Scientist: The target is the histidine utilization repressor from Gluconobacter, possibly just one domain of it.

Its sequence is: MTVHRALRELTSEGVVTRAQGVGTFVAEPAQRVELLELCDIADDIVSNGHIHTTKIISLDVIRADSNLATAFEQRPGARLFHSIIVHFEDDTPLQSEERFVSPHFAPDYMEQDFSATHPHRHLSSIARPEEIEHVVFAVTPSVDICTLLDLDEPEACLQLMRRTWVDGRVVMKGVFTYSGSRYSFVGRYRP

The starting minibinder is: MTREEYDAADAVLDQLEERYARVLAQGTGPDAKAQARTLRQEMRIVYRQLDDYLYSSAADDDDQ

Structure prediction before any mutation:
């Protein structure tokens, strides 16, 4: 009981840092999910003493295919807001961010100036998610990802898939891809 | 809402988005801002209606 409560308190404080060569996961999946909940790439870059910038690759409205409709727990054909943004640490691309966003949840998404703010900050200002799902994969990047992350040759990447629920509905799906040589997920807690 | 009603509301949203884009292209005067605000409110109502259909049972579409 005491250990479990301490882990929840630490996770709510957003203790997620970058570290090399060590696994980022702790004992229980729920705690790991909460440890990643507050991971804002911009805050991470700035807290490490670096300059954060972005490049907006695309921002458009799309129709959900069958895979996206399943991910959103919806009927096919929904309109979704879609963005692709690359986040830079100084002059180096650190994260490729692809988001699909419910227009009902975030009706102003397409009008945001994502050079002045960024999607995580905007979405967090609307509502606190009641549930977050994180799945992490090691992937071989596509040619498009290699271009976005400025990789001359494919290297192992970390890919974080996130879904968030508000009012019992999926409101966002995110796919975040990082060069494995430049980024790692870290959770730290006090037993 | 039926599938036909959903398709009609979806088409209305296309028209509202076009009108909104035209209003924004005309500049930032007070009349343009008021029109944009009105259009955004109309679009929010339609987005809510579409969202409710998308999470509803598909049985209404299949039975008839």
């Amino acid at each position: 009981m005491t250990v479990h409560r301490a882990l929840r308190e630490l996770t709510s404080e957003g203790v997620v840092t970058r570290a090399q060569g060590v696994g980022t996961f702790v004992a229980e999946p729920a705690q790991r999910v909460e440890l990643l909940e507050l991971c804002d790439i911009a805050d991470d870059i700035v807290s490490n003493g670096h300059i954060h910038t972005t490049k907006i690759i695309s921002l458009d409205v799309i129709r959900a295919d069958s895979n996206l409709a399943t991910a959103f727990e919806q009927r096919p054909g929904a309109r979704l807001f879609h963005s692709i943004i690359v986040h830079f640490e100084d002059d180096t691309p650190l994260q490729s961010e692809e988001r699909f966003v419910s227009p009902h949840f975030a009706p102003d998404y397409m009008e945001q100036d994502f050079s002045a703010t960024h999607p995580h900050r905007h979405l967090s200002s609307i509502a606190r998610p009641e549930e977050i799902e994180h799945v992490v994969f090691a992937v071989t990047p596509s040619v498009d990802i290699c271009t976005l992350l400025d990789l001359d040759e494919p290297e192992a990447c970390l890919q974080l898939m996130r879904r968030t629920w508000v009012d019992g509905r999926v409101v966002m799906k995110g796919v975040f891809t990082y060069s494995g040589s430049r980024y790692s997920f870290v959770g730290r807690y006090r037993p | 809402m039926t599938r036909e009603e959903y398709d009609a509301a979806d088409a209305v949203l296309d028209q509202l988005e076009e009108r909104y884009a035209r209003v924004l292209a005309q500049g930032t005067g007070p009349d343009a801002k008021a029109q944009a605000r009105t259009l955004r409110q109309e679009m929010r109502i339609v987005y809510r209606q579409l969202d409710d259909y998308l999470y509803s049972s598909a049985a209404d579409d299949d039975d008839q």

What is the site like?

Colleague: It is rich in arginines, including the target's Arg63, Arg75, Arg79 and Arg169, with an acidic patch at Asp108 and Glu111. The binder meets it with two helices and a tail. All structures and binding effects here are computed, so however plausible, none is a measurement. Each variant is compared with the parent, the best design so far.

Scientist: What does p.Asp61Glu do in the binder's tail?

Colleague: It ranks about the same, so the parent stays. Asp61 forms a salt bridge with target Arg75, which Glu61 only grazes, suggesting that this bridge matters little.

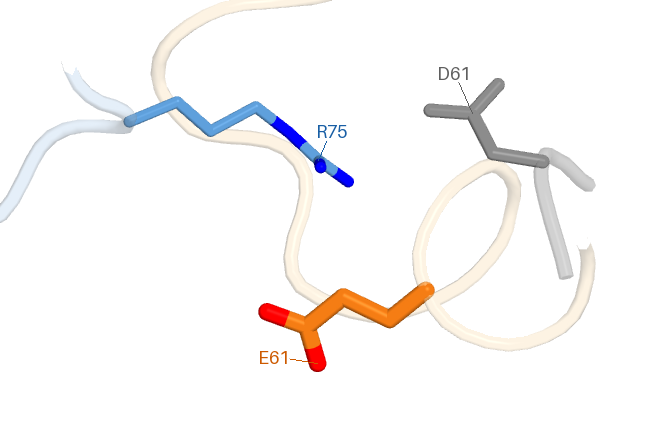
The p.Asp61Glu swap near target Arg75, with the old binder overlaid on the new pose, the old side chain gray, the new orange and the target blue. These views use one predicted model apiece and draw its polar contacts as dashes; some don't hold up in repeat predictions, and the text doesn't count them.

Scientist: And p.Asp51Glu, in helix 2?

Colleague: That ranks better and becomes the parent. Asp51 rests against target His104 and pairs with Arg169; Glu51 keeps the salt bridge and trades the His104 contact for a hydrogen bond to target Ser102. The extra reach probably helps, although binder Arg44 loses its bridge to target Asp108, and binder Tyr53 and Ser56 lose hydrogen bonds to target Arg75.

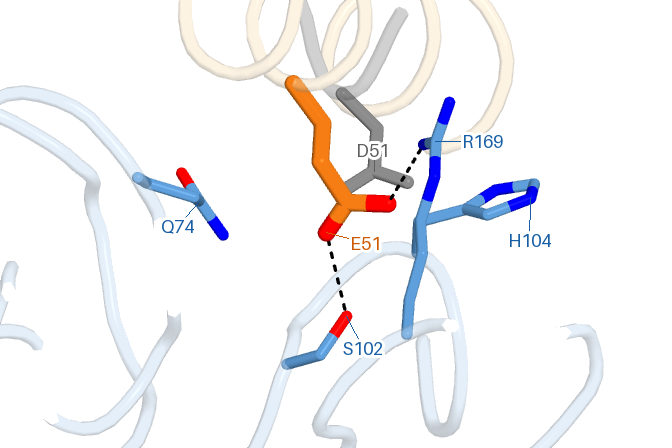
The p.Asp51Glu swap with target Gln74, Ser102, His104 and Arg169.

Scientist: How about p.Glu17Tyr + p.Leu24Phe + p.Glu51Arg + p.Tyr55Lys, across both helices?

Colleague: The variant ranks far worse and is dropped. It cannot be placed reliably on the target. In the parent, Glu17 and Glu51 pair with target Arg79 and Arg169, Leu24 brushes target Met110 and Glu111, and Tyr55 lies against target Glu73, Gln74 and Arg169. New positive charges near Arg169 may be repelled, but no single swap can be blamed.

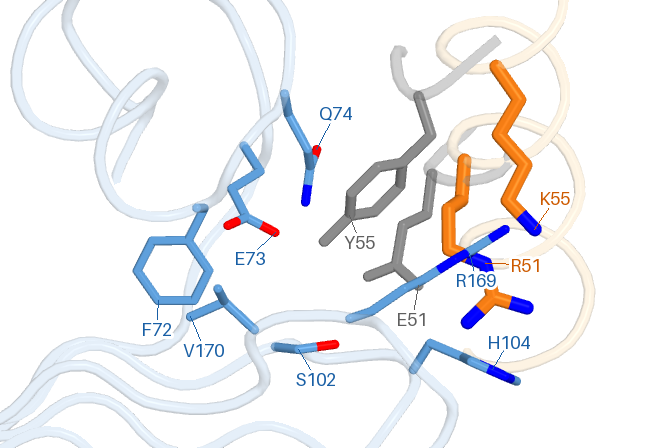
The p.Tyr55Lys + p.Glu51Arg swaps overlaid on the parent's pose, with target Glu73, Gln74, Ser102 and Arg169.

Scientist: What happens with p.Tyr20Asp, in helix 1?

Colleague: It ranks far worse, and Tyr20 stays. The tyrosine hydrogen-bonds to target Glu111, while the variant's pose is uncertain. Aspartate is probably too short to replace it, and brings negative charge toward an acidic patch.

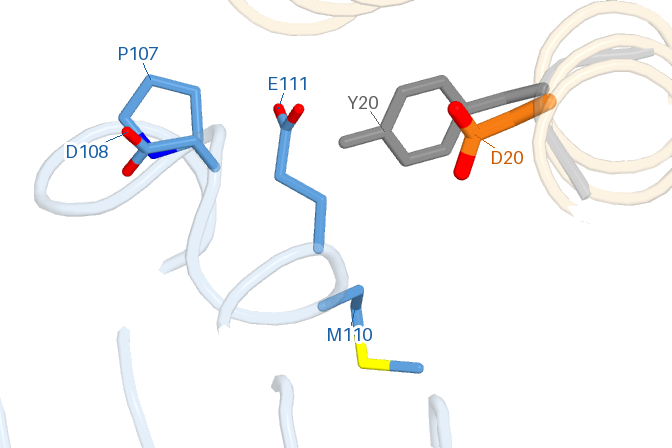
The p.Tyr20Asp swap on the parent's pose, with target Pro107, Asp108, Met110 and Glu111.

Scientist: And p.Leu54Lys, late in helix 2?

Colleague: Far worse in rank, so it is discarded. Leu54 nestles against target Gln74, Arg75 and Ala78, with a backbone hydrogen bond to Arg75. No dependable pose emerges with lysine, whose charge plausibly suits neither close packing nor a neighbouring arginine.

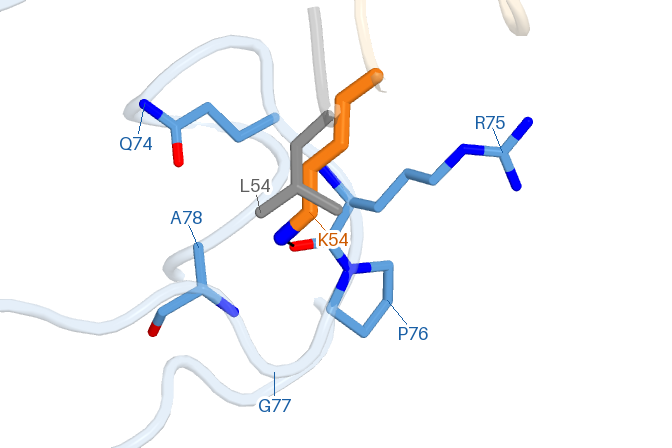
The p.Leu54Lys swap beside target Gln74 through Ala78.

Scientist: What about p.Ala59Ile, in the tail?

Colleague: The ranking hardly moves, and the parent stands. Neither side chain holds a lasting target contact, though binder Ser57 gains packing against target Arg75.

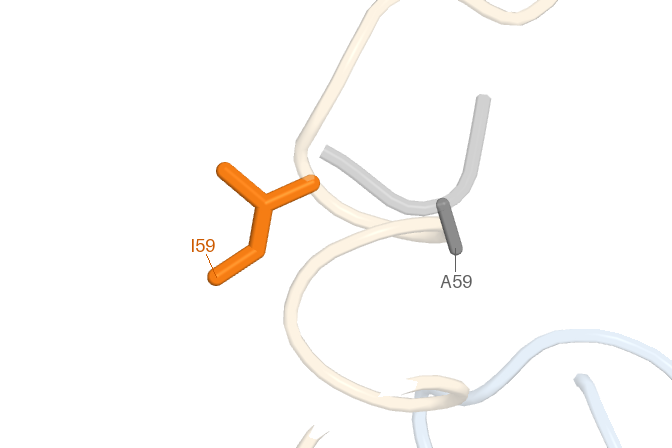
The p.Ala59Ile swap, with the old binder on the new pose and no target residue close enough to draw.

Scientist: How does p.Glu51Asn fare?

Colleague: It ranks far worse, so Glu51 remains. The glutamate engages target Ser102 and Arg169, whereas the variant has no trustworthy placement. Asparagine is about the size of the original aspartate but neutral, which points to negative charge as the main requirement, with length a refinement.

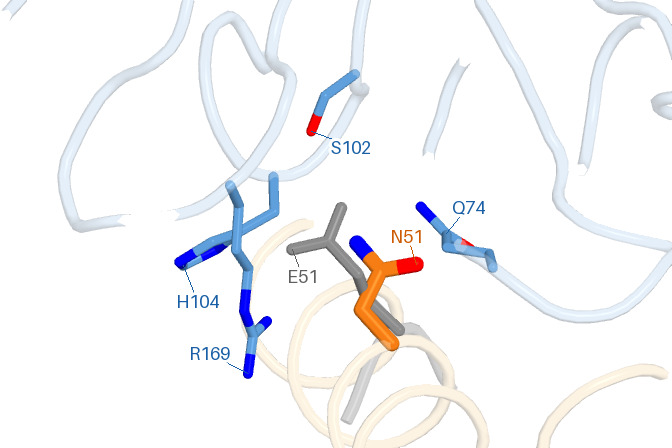
The p.Glu51Asn swap on the parent's pose, with target Ser102, His104 and Arg169.

Scientist: And p.Asp10Tyr, in helix 1?

Colleague: This ranks far worse and is set aside. Asp10 forms salt bridges with target Arg63 and Arg79. With tyrosine the pose is unresolved, presumably because a bulky neutral ring cannot replace that charge pairing.

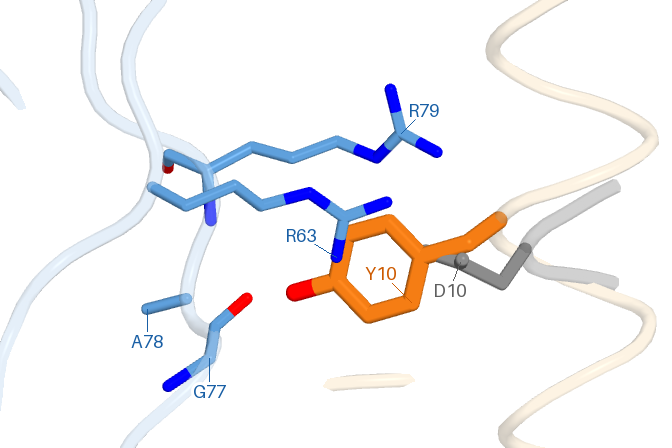
The p.Asp10Tyr swap on the parent's pose, with target Arg63 and Arg79.

Scientist: What does p.Ala21Leu do, further along that helix?

Colleague: It ranks far better, making it the new parent. Ala21 has no persistent contact, while Leu21 just reaches target Val61 and Met110; binder Ser57 also gains packing on target Arg75. Leucine may help cover a hydrophobic patch, but such light contacts don't fully explain so large a gain.

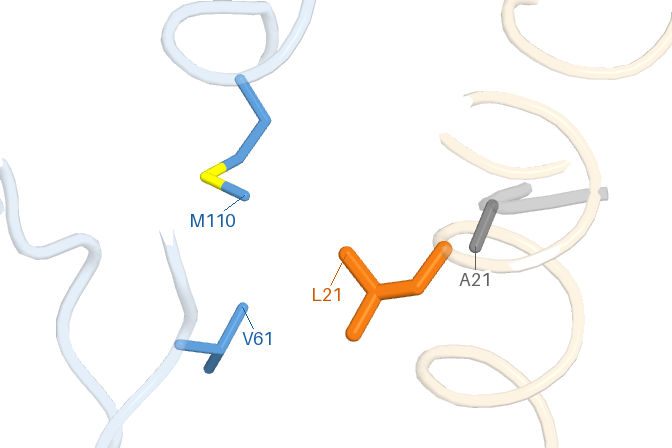
The p.Ala21Leu swap with target Val61 and Met110.

Scientist: And p.Ala32Asn, early in helix 2?

Colleague: It ranks about level and isn't kept. Neither residue engages the target steadily. Elsewhere, binder Leu21 settles against target Val61, and binder Arg44 loses its hydrogen bond to the backbone of target His104.

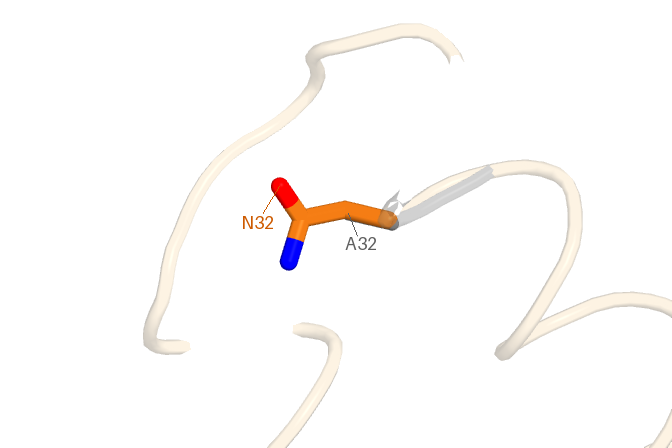
The p.Ala32Asn swap, with no target residue near enough to show.

Scientist: What of p.Asp60Ala, in the tail?

Colleague: The rank is essentially unchanged, and so the parent stays. Position 60 makes no stable target contact either way, so its charge seems dispensable.

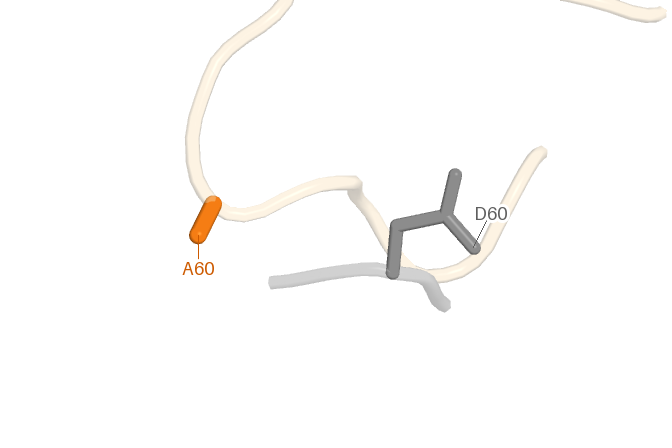
The p.Asp60Ala swap, with the old binder on the new pose and no target residue in drawing range.

Scientist: How about p.Arg40Lys + p.Arg44Tyr + p.Arg48Lys + p.Leu54Phe, all in helix 2?

Colleague: Together they rank far worse, and none is kept. In the parent, Arg40 pairs with target Glu111, Arg44 and Arg48 lean on target His104, and Leu54 fits against target Gln74, Arg75 and Ala78. Lysine's shorter reach or the rings' bulk could spoil the fit, but without a reliable pose or separate swaps the cause stays open.

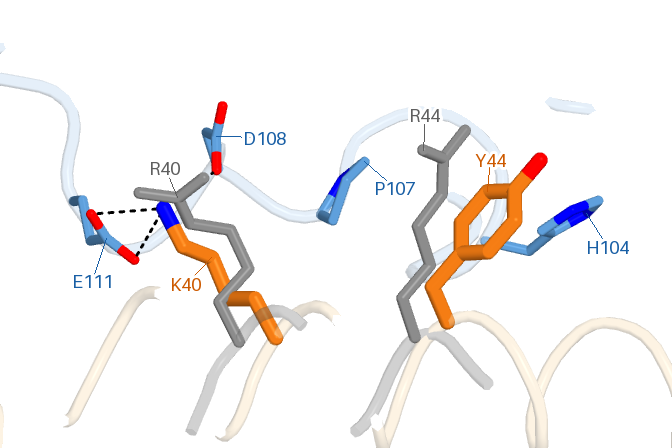
The p.Arg40Lys + p.Arg44Tyr swaps with target His104, Pro107, Asp108 and Glu111.

Scientist: And p.Leu21Lys + p.Leu24Phe + p.Ser57Gln + p.Ala58Asp, in helix 1 and the tail?

Colleague: That set ranks far worse, leaving the parent in place. Lys21 loses leucine's light touch on target Val61 and Met110, and Phe24 loses the packing on target Met110 and Glu111. Gln57 only skims target Arg75, where serine made a hydrogen bond, and Asp58 lacks alanine's faint contact there. Binder Asp14, Glu17 and Tyr20 also lose contacts, so helix 1 may be seated less well, though the swaps cannot be separated.

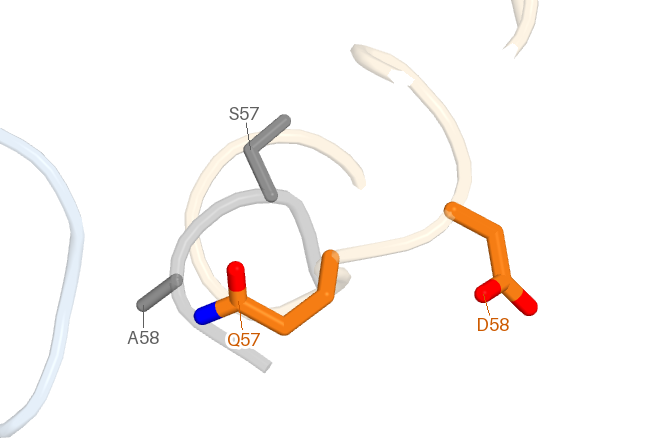
The p.Ala58Asp + p.Ser57Gln swaps, with the old binder on the new pose and no target residue close enough to draw.

Scientist: What does p.Asp61Pro do?

Colleague: It ranks much like the parent, which is retained. The salt bridge to target Arg75 disappears, and binder Tyr55 loses contacts with target Phe72, Glu73 and Gln74. As with glutamate here, the tail's bridge looks optional.

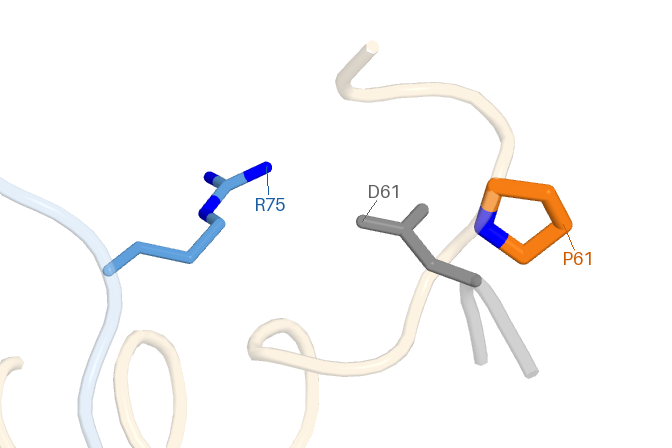
The p.Asp61Pro swap with target Arg75.

Scientist: And p.Asp10Glu?

Colleague: It ranks worse, so Asp10 stays. Both acids bridge to target Arg63 and Arg79 and hydrogen-bond to Arg79 through their backbone, so the local contacts don't explain it. Binder Tyr20 does lose packing on target Met110, perhaps because the longer side chain shifts the helix.

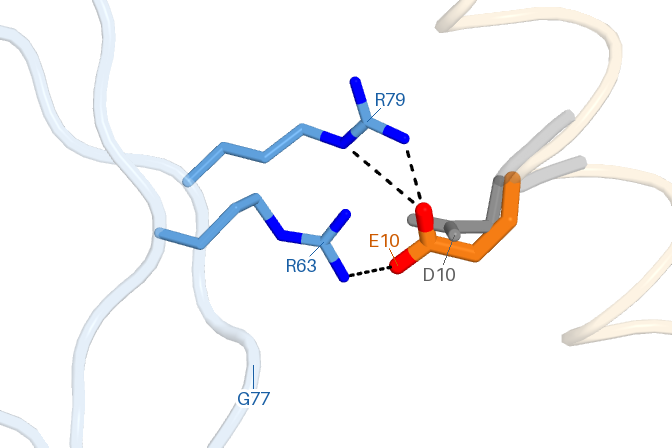
The p.Asp10Glu swap with target Arg63, Gly77 and Arg79.

Scientist: What about p.Glu17Leu + p.Ala36Leu + p.Arg44Gln + p.Arg48Gly, across both helices?

Colleague: The combination ranks better and is carried forward. Position 17 exchanges a salt bridge with target Arg79 for packing on Val61. Leu36, like alanine, only brushes target Glu111. Gln44 preserves arginine's contacts with target His104 and Pro107, while Gly48 scarcely meets His104. Binder Tyr55 gains a hydrogen bond to target Gln74, and binder Arg40 and Tyr47 lose packing on target Glu111 and Phe81, respectively. More hydrophobic cover and less positive charge may suit this site, but no swap earns the credit alone.

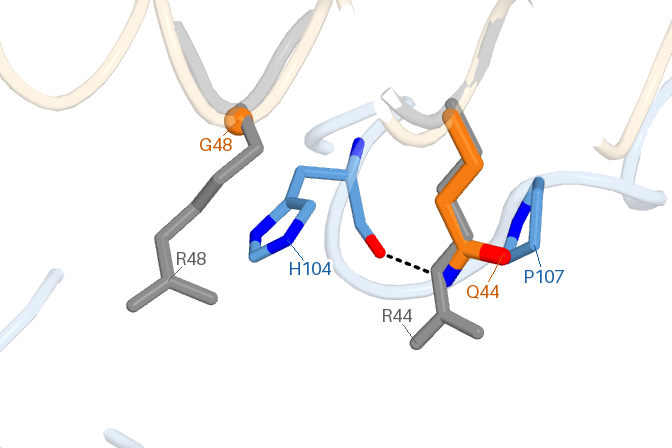
The p.Arg44Gln + p.Arg48Gly swaps with target His104 and Pro107.

Scientist: Which design is best overall?

Colleague: That one, carrying p.Glu17Leu + p.Ala21Leu + p.Ala36Leu + p.Arg44Gln + p.Arg48Gly + p.Asp51Glu. It ranks far better than the start, and its interface is predicted with confidence.

Its sequence is: MTREEYDAADAVLDQLLERYLRVLAQGTGPDAKAQLRTLRQEMQIVYGQLEDYLYSSAADDDDQ

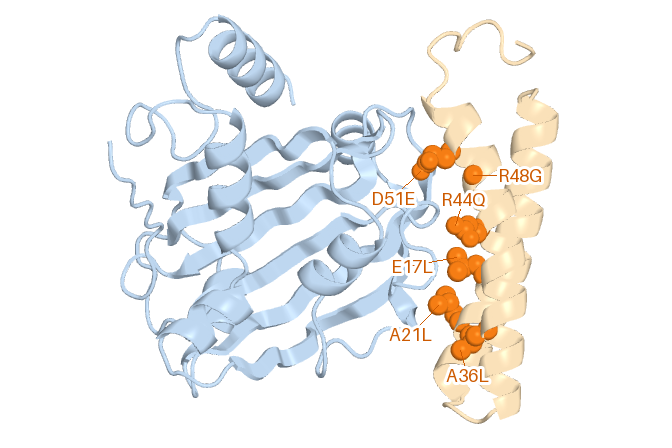
The whole final complex, with the target pale blue, the binder pale orange and side chains that differ from the start as orange spheres.

Scientist: So what does this target want from a binder?

Colleague: The predictions favor acids of the appropriate length facing its arginines: aspartate at binder position 10 for target Arg63 and Arg79, and glutamate at 51 for target Arg169 and Ser102. Binder Asp14 and Asp52 add salt bridges, though neither is varied.

They also favor leucine at binder position 21, near target Val61 and Met110, tyrosine at 20 for target Glu111, and leucine at 54 against the target's Arg75 loop, flanked by binder Tyr53 and Tyr55. The binder's Leu17, Leu24, Arg40, Gln44 and Tyr47 contribute modelled contacts too, but their individual worth isn't isolated.

The swaps to avoid are those that remove the negative charge at binder position 10 or 51, lengthen Asp10, or put aspartate at 20 or lysine at 54. Those at 32 and at 59 through 61 make little difference to predicted binding.